Scientist: The surface in question is a largely helical patch, with adjoining strands and loops, on an antibiotic biosynthesis monooxygenase from Oceanospirillaceae. The binder is a nanobody, numbered sequentially along its chain rather than by an antibody scheme.

The target is: MHTTLNATAANLNNSFEIIALQFRADVDFAAQETAMANLNAVVQTAEGFKSRDYYYSEENGHWIEFIVWENEAAAKAASKAMMRNDEAIAVFCLVDEKTMLFSHYQHKGGIAA

The starting binder is: EVKLVESGGGLVQPGGSLRLSCAASGFTSVIKEMAWYRQTPGKQRDLVADILNDGRTRYGDSVKGRFTISRDNTKNTVYLQMNSLKPEDTAVYYCTARWLVLNGGLGVKVSWGQGTQVTVSS

Backbone model:
């Protein structure tokens, strides 16, 4: 999914949520794929949600998620709501949280072809 | 304040059985995982068994087939049934809980109990 990003005032407030993680060693790859896909349903109805992409690296066995929110308040409200969402909790319980990086970023620039 | 209270340790003969219990209280959020670790003097703490919120379990190689972990989510209590005990199972057994927190993002805190002594000796 490719969203055309225009540098309008509204787009400059977007918050970019980036998560890197590995699953516990006893979680096989098919279960990891299912868990990552199940998070789509969790976020897609959240207020301020814009997009979610996720990636896997065979090099390290790491996953990365890129989630775009309308603003930081929406991103943080969604994080709070996930603490009460049984499907999100089930996925998080399979994650090796010692490997997890989770932050919100402001867009600072980019180029497109 | 989260507290973990272990019970059920003691002295037992080789081949005997013990059942450890750990009651968790004071939580403000979901417990992701409860586990038992053990430690002998001069060594690192080793995972004995863990159990996730969804019932998935994991065991250390030396106890697989002899120990069973179980969890009662309604009481926030974890149990360790230890059968066919051997002298090398002698250790302090610690209960742990890993529980969800929200600190700018999703995170986990770890709480430890005080430990209960298990001694397997004739």
């Amino acid at each position: 999914m490719h969203t055309t990003l225009n540098a309008t005032a509204a787009n400059l407030n977007n918050s970019f949520e980036i998560i890197a993680l590995q699953f516990r060693a006893d979680v096989d790859f098919a279960a990891q794929e299912t868990a990552m896909a199940n998070l789509n349903a969790v976020v897609q109805t959240a207020e301020g949600f814009k997009s979610r992409d996720y990636y896997y690296s065979e090099e390290n066995g790491h996953w990365i998620e890129f989630i775009v929110w309308e603003n930081e308040a929406a991103a943080k409200a969604a994080s709070k709501a996930m603490m009460r969402n049984d499907e999100a909790i089930a996925v998080f319980c399979l994650v090796d949280e010692k490997t997890m990086l989770f932050s919100h970023y402001q867009h600072k620039g980019g180029i497109a072809a | 304040e989260v507290k973990l209270v272990e019970s059920g340790g003691g002295l037992v003969q080789p081949g005997g059985s013990l059942r450890l219990s750990c009651a968790a209280s004071g939580f403000t959020s979901v417990i992701k995982e409860m586990a038992w670790y053990r430690q002998t003097p001069g060594k690192q703490r080793d995972l004995v068994a863990d159990i996730l919120n969804d019932g998935r379990t994991r065991y250390g190689d030396s106890v697989k087939g002899r120990f069973t972990i179980s969890r009662d989510n309604t009481k926030n209590t974890v149990y360790l049934q230890m059968n066919s005990l051997k002298p090398e199972d002698t250790a302090v057994y610690y209960c742990t809980a890993r529980w969800l927190v929200l600190n700018g993002g999703l995170g986990v805190k770890v709480s430890w109990g005080q430990g209960t002594q298990v001694t397997v000796s004739s």

Colleague: Every structure and binding outcome here is computed, with nothing measured. Each round mutates the best binder so far, the template. The starting template has no reliably predicted position on the target.

Scientist: Do R56->Q and G107->F reduce the binder's affinity?

Colleague: Yes, predicted affinity decreases. The binder's CDR2 loop loses a positive charge, and CDR3 trades a flexible glycine for a bulky ring. Neither design has a dependable pose, so contacts cannot explain the decline.

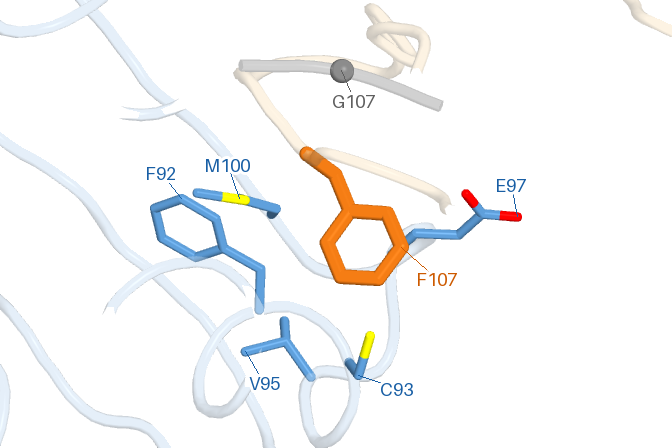
G107->F near target F92, C93 and E97, with the old side chain gray, the new one orange and target residues blue. These views use one predicted model apiece and draw its polar contacts as dashes; the text follows the consensus of the predictions, so the two can differ.

Scientist: Would a variant with R58->W and R98->Q bind better or worse than the template?

Colleague: Worse, by prediction. CDR2 and CDR3 each lose an arginine, but the placement remains uncertain and neither mutation can be singled out.

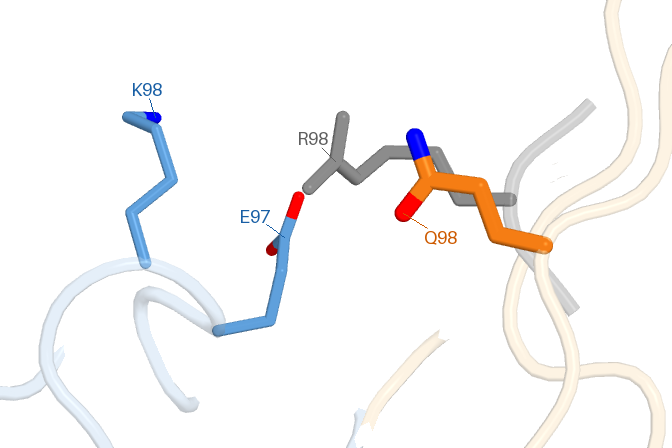
R98->Q near target E97 and K98.

Scientist: How do V30->F and L52->Q affect recognition of the target?

Colleague: Modelled recognition suffers. CDR1 gains bulk and CDR2 swaps a hydrophobic side chain for a polar one, again without trustworthy contacts to interpret. The start remains the template.

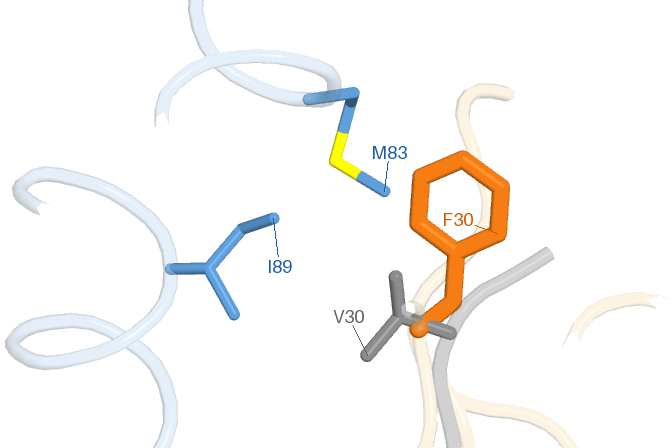
V30->F near target M83 and I89.

Scientist: With V101->T and L106->I, does the binder retain less affinity?

Colleague: No, it is predicted to hold more, and this becomes the template. A credible pose now emerges. In CDR3, I106 rests against target M82, M83, F92 and F102, while binder T101 only grazes M83. Branched, nonpolar isoleucine plausibly suits that cluster of methionines and aromatic rings, although the gain belongs to the pair.

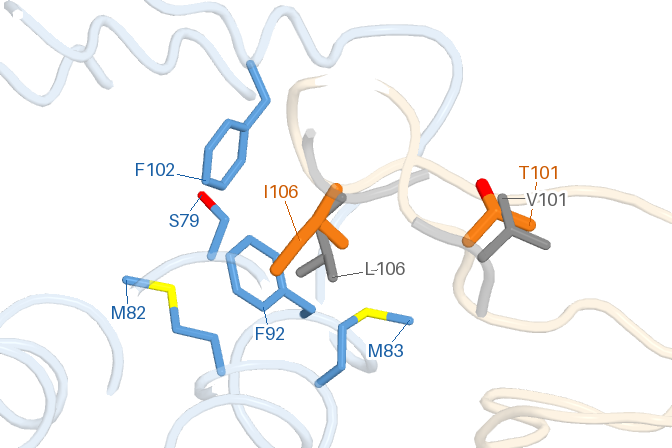
L106->I and V101->T beside target M82, M83, F92 and F102.

Scientist: Do V30->A and R56->Y make a tighter or a looser binder?

Colleague: Far looser, in the prediction. In the template, binder V30 meets target I89, and binder R56 lies against target L94. Alanine shortens the first side chain and tyrosine makes the second rigid and neutral. Either could disturb the packing, and the variant has no reliable pose.

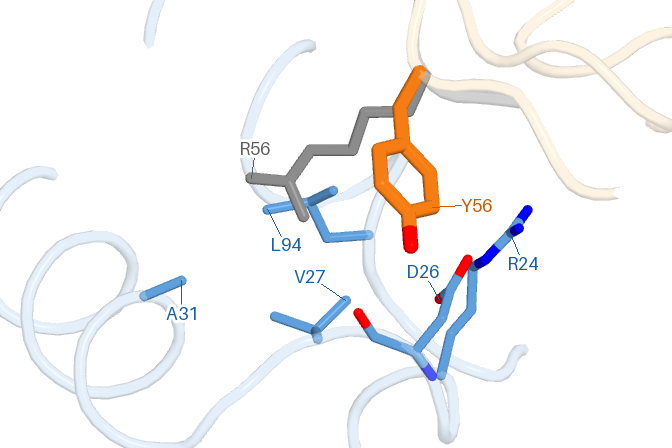
R56->Y overlaid on the template's pose, near target D26 and L94.

Scientist: Do S29->T and R56->V hurt binding?

Colleague: Yes, predicted binding suffers greatly, and the pose becomes uncertain. Binder S29, in CDR1, only brushes target M83. Valine may be too short to reach target L94 as arginine does, but its effect is not isolated.

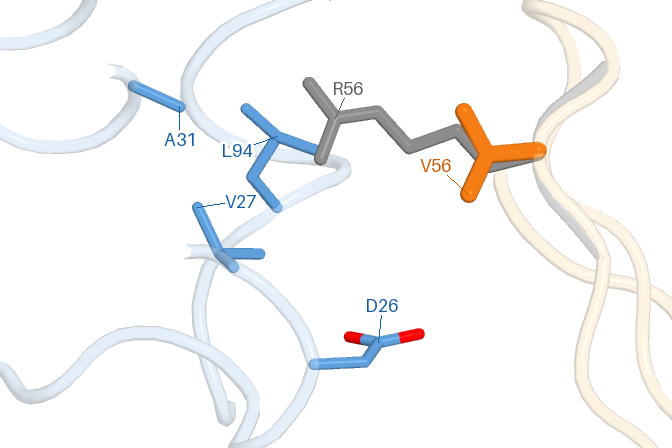
R56->V overlaid on the template's pose, near target D26, V27 and L94.

Scientist: Do V108->I and K109->E reduce affinity?

Colleague: Yes, computed affinity drops sharply, leaving no clear pose. In the template's CDR3, V108 sits against target E97, while K109 has no lasting contact. The larger isoleucine might crowd the site, or the new negative charge might repel E97.

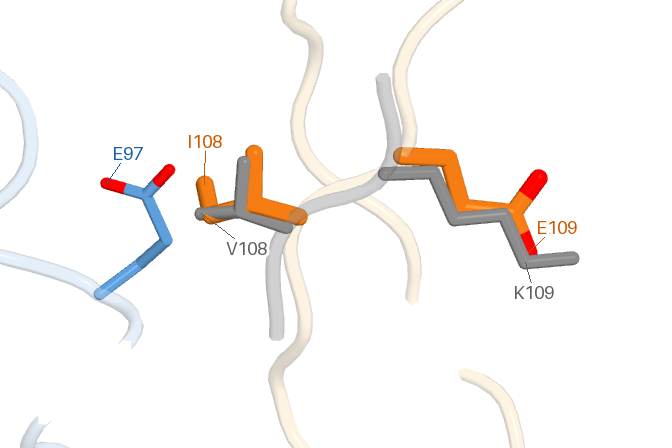
V108->I and K109->E near target E97.

Scientist: Would S29->D with T101->I bind better or worse?

Colleague: Better, as modelled, so both enter the template. Binder D29 gives up serine's faint contact with target M83, and binder I101 skims M83 just as threonine does. That explains little. Elsewhere, though, binder N53 now meets target C93 and binder L102 meets M83, suggesting an indirect benefit from how the loops settle.

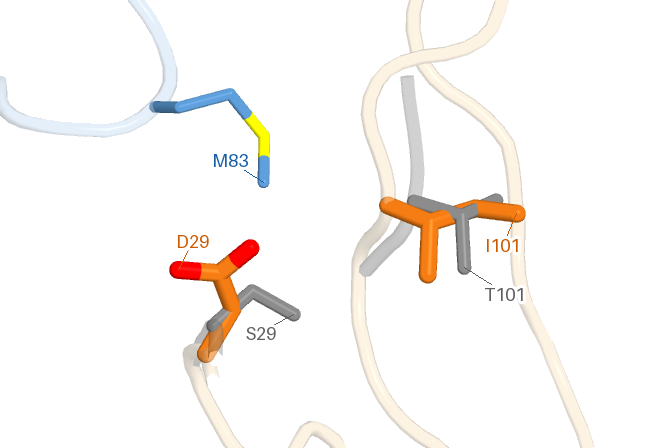
T101->I and S29->D near target M83.

Scientist: What do D29->M and R56->F do to recognition?

Colleague: Predicted recognition suffers badly, and the placement is no longer dependable. Binder D29 has no steady partner, but R56 lies against target L94 and hydrogen-bonds to the backbone of target D26. Phenylalanine's side chain cannot donate that bond, which may contribute.

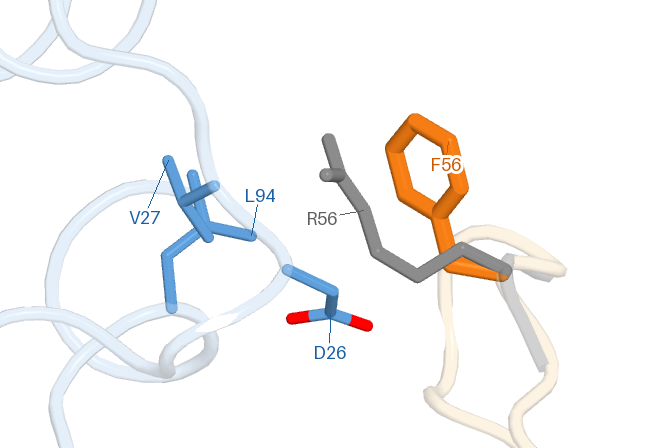
R56->F overlaid on the template's pose, near target D26, V27 and L94.

Scientist: Does a variant with N53->D and R56->N retain less affinity?

Colleague: Yes, far less is predicted. Binder position 53 loses its contact with target C93. The pose is different, with binder N56 hydrogen-bonding to target R84 in place of arginine's contacts with D26 and L94. The new bonds apparently do not compensate for the old arrangement.

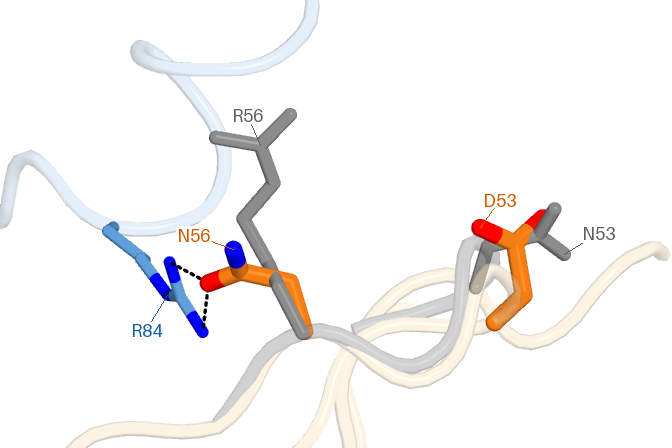
R56->N and N53->D near target R84, with the template overlaid on the variant's pose.

Scientist: Do V30->S and E33->L hurt binding?

Colleague: Yes, severely, according to the prediction, and no convincing pose remains. In CDR1, V30 touches target I89 and E33 forms a salt bridge with target R24. Serine offers less nonpolar surface and leucine cannot pair with a charge, so either loss could matter.

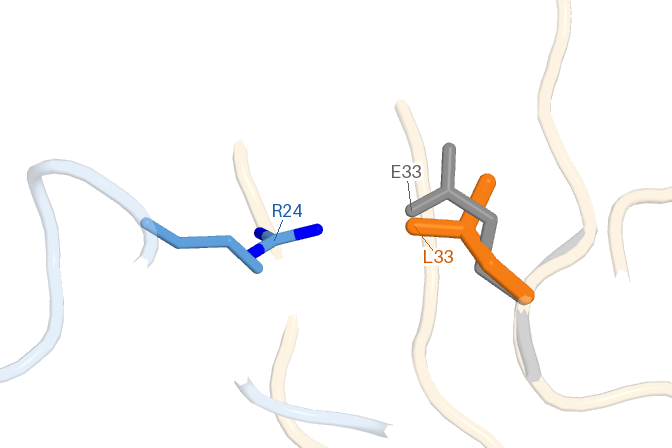
E33->L overlaid on the template's pose, near target R24.

Scientist: Is binding harmed by L100->Y and V108->K?

Colleague: Yes, modelled binding is far weaker, with an unresolved pose. Binder L100 nestles among target M83, I89 and F92, where tyrosine may be too large or too polar. Lysine at binder 108 might seem a natural partner for target E97, which valine touches, but any attraction fails to rescue this pair.

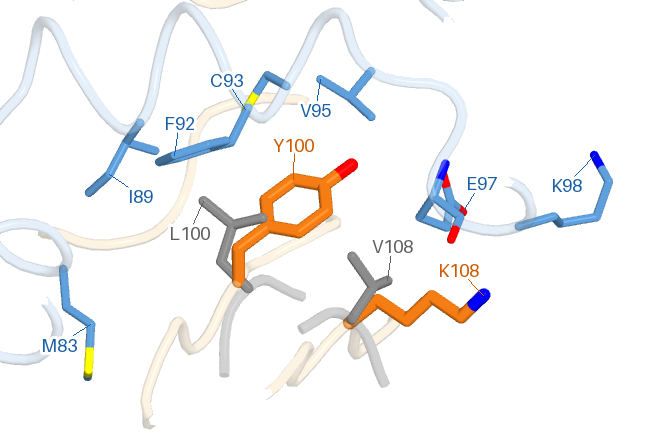
L100->Y and V108->K near target M83, I89, F92 and E97.

Scientist: Do D50->K and R58->Y lower affinity?

Colleague: Yes, expected affinity falls. In CDR2, D50 forms a salt bridge with target R24, whereas K50 finds no steady partner. The bridge from binder E33 also disappears, and binder R56 ends up near R24's like charge. Tyrosine at binder 58 removes one positive charge beside R24 and hydrogen-bonds to target D26, but the lost bridges probably outweigh that.

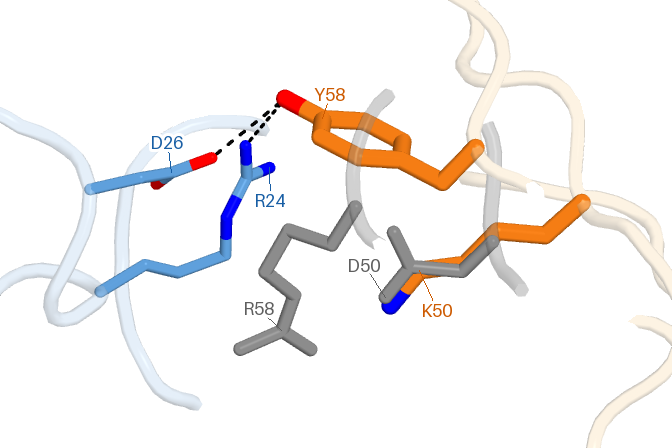
R58->Y and D50->K near target R24 and D26.

Scientist: Would R98->Y with G104->Q bind better or worse?

Colleague: Much worse, by prediction, with no trustworthy pose. Tyrosine cannot reproduce the salt bridge from binder R98 to target E97. Binder G104 lightly touches target K76, S79 and H104, and glutamine could crowd them or restrict the turn of CDR3.

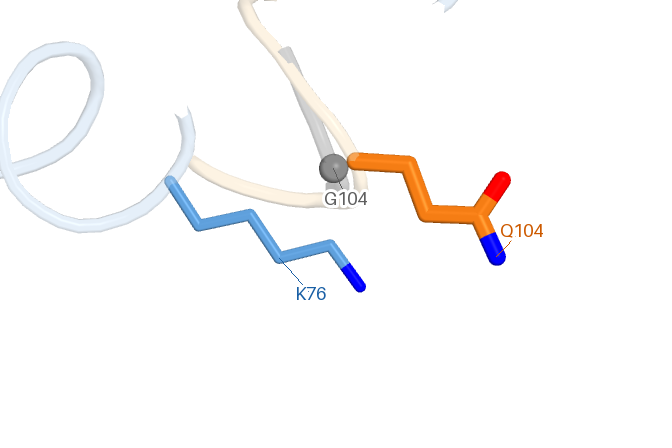
G104->Q near target K76.

Scientist: How does recognition respond to D29->F and I101->V?

Colleague: It declines in the model, so the template stays. Binder position 29 still has no stable contact, and 101 still just grazes target M83. The contacts do not account for this result.

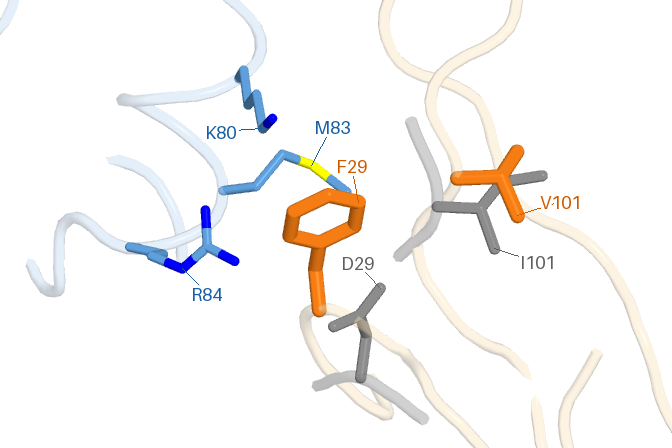
D29->F and I101->V near target K80, M83 and R84.

Scientist: With E33->M and I101->T, does the binder retain less affinity?

Colleague: No, it is predicted to hold far more, and this is the new template. Binder position 33 trades its salt bridge with target R24 for packing against target C93, a reasonable partner for flexible, nonpolar methionine. Binder 101 keeps its marginal contact with target M83.

The pose also shifts. Binder K32 leaves C93 and the like charge of R24, hydrogen-bonds to the backbone of M83, and rests on target I89, which binder V30 releases. Y37 in the binder's framework now hydrogen-bonds to R24. This rearrangement may explain the gain, though neither mutation is tested alone. The E33 bridge thus looks dispensable, so its loss need not explain the earlier result for V30->S with E33->L.

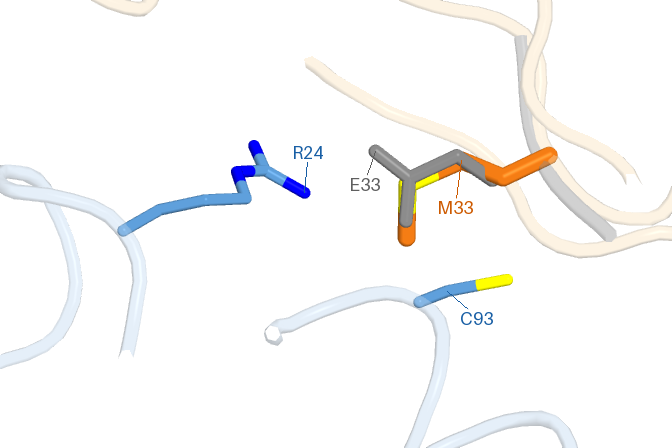
E33->M near target R24 and C93, with the preceding template overlaid on the variant's pose.

Scientist: Do L100->R and I106->L give a tighter or a looser binder?

Colleague: A much looser one is predicted, in a different pose. Binder R100 hydrogen-bonds to target S79 and still touches M83, but loses I89 and F92. Binder L106 meets target L101 and F102, giving up S79, M82, M83 and F92. Polar bonds seem a poor exchange for covering this hydrophobic patch.

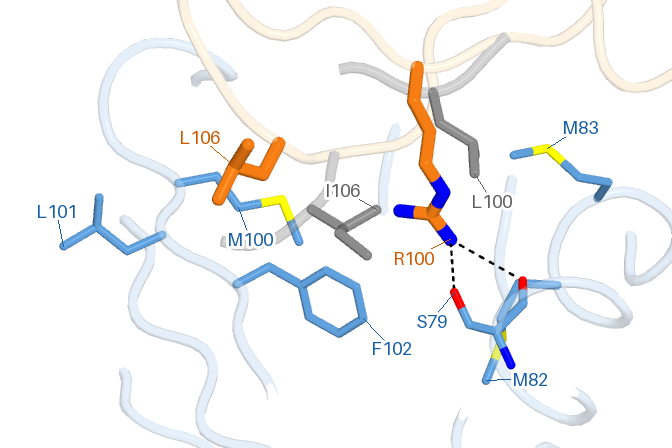
I106->L and L100->R near target S79, M83, L101 and F102, with the template overlaid on the variant's pose.

Scientist: Do L100->H and V110->A hurt binding?

Colleague: Yes, computed binding is far worse, again in another pose. Binder H100 hydrogen-bonds to target S79 and keeps M83, but, like arginine, abandons I89 and F92. Further along CDR3, alanine hardly reaches target E97, against which valine packs. Both losses may contribute.

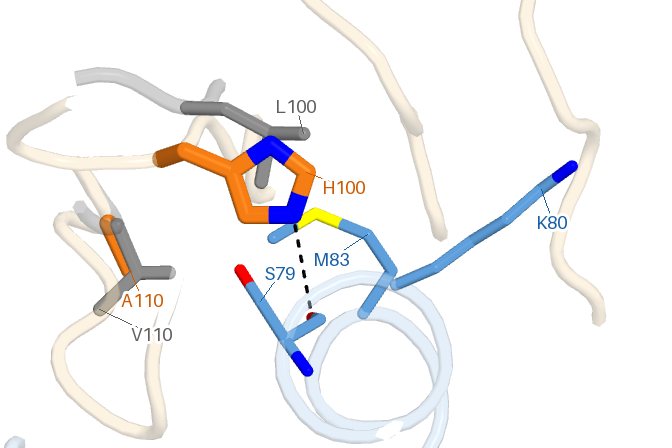
L100->H and V110->A with target S79, K80 and M83, the template overlaid on the variant's pose.

Scientist: Which design ranks best overall?

Colleague: The template from the round with E33->M and I101->T. It differs from the start by S29->D, E33->M, V101->T and L106->I, and is predicted to bind far better, with a confidently modelled interface.

Its sequence is: EVKLVESGGGLVQPGGSLRLSCAASGFTDVIKMMAWYRQTPGKQRDLVADILNDGRTRYGDSVKGRFTISRDNTKNTVYLQMNSLKPEDTAVYYCTARWLTLNGGIGVKVSWGQGTQVTVSS

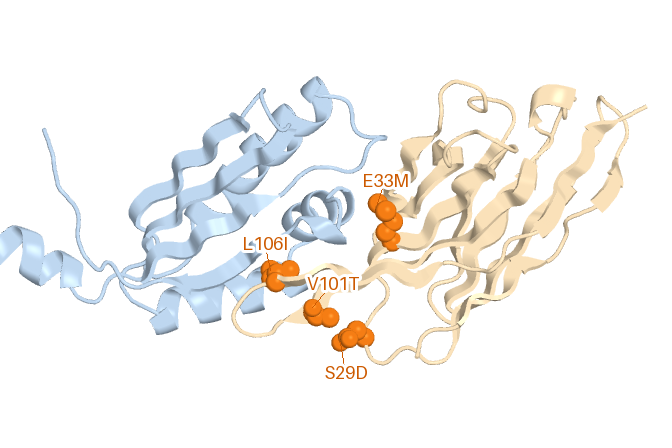
The whole final complex, with the target pale blue, the binder pale orange and side chains that differ from the start as orange spheres.

Scientist: What does this target want from a binder?

Colleague: The predictions favor aliphatic CDR3 side chains over its hydrophobic patch. Binder L100 covers target M83, I89 and F92, binder I106 reaches M82, M83, F92 and F102, and binder L102 adds packing around M83. Nearby, the binder's nonpolar M33 and L52 meet target C93, while its K32 bonds to the backbone of M83.

Around that core, they favor complementary polar groups. Binder D50 pairs with target R24, and binder R56, R58 and R98 pair with target E87, D26 and E97, respectively. Binder Y37 hydrogen-bonds to R24 and D26, and the binder's compact V108 and V110 lie against E97.

They argue against large polar or charged side chains at binder 100, a positive charge at 50, bulk in place of glycines 104 and 107, and replacing those three arginines. Because every round changes two residues, each of these preferences remains an inference.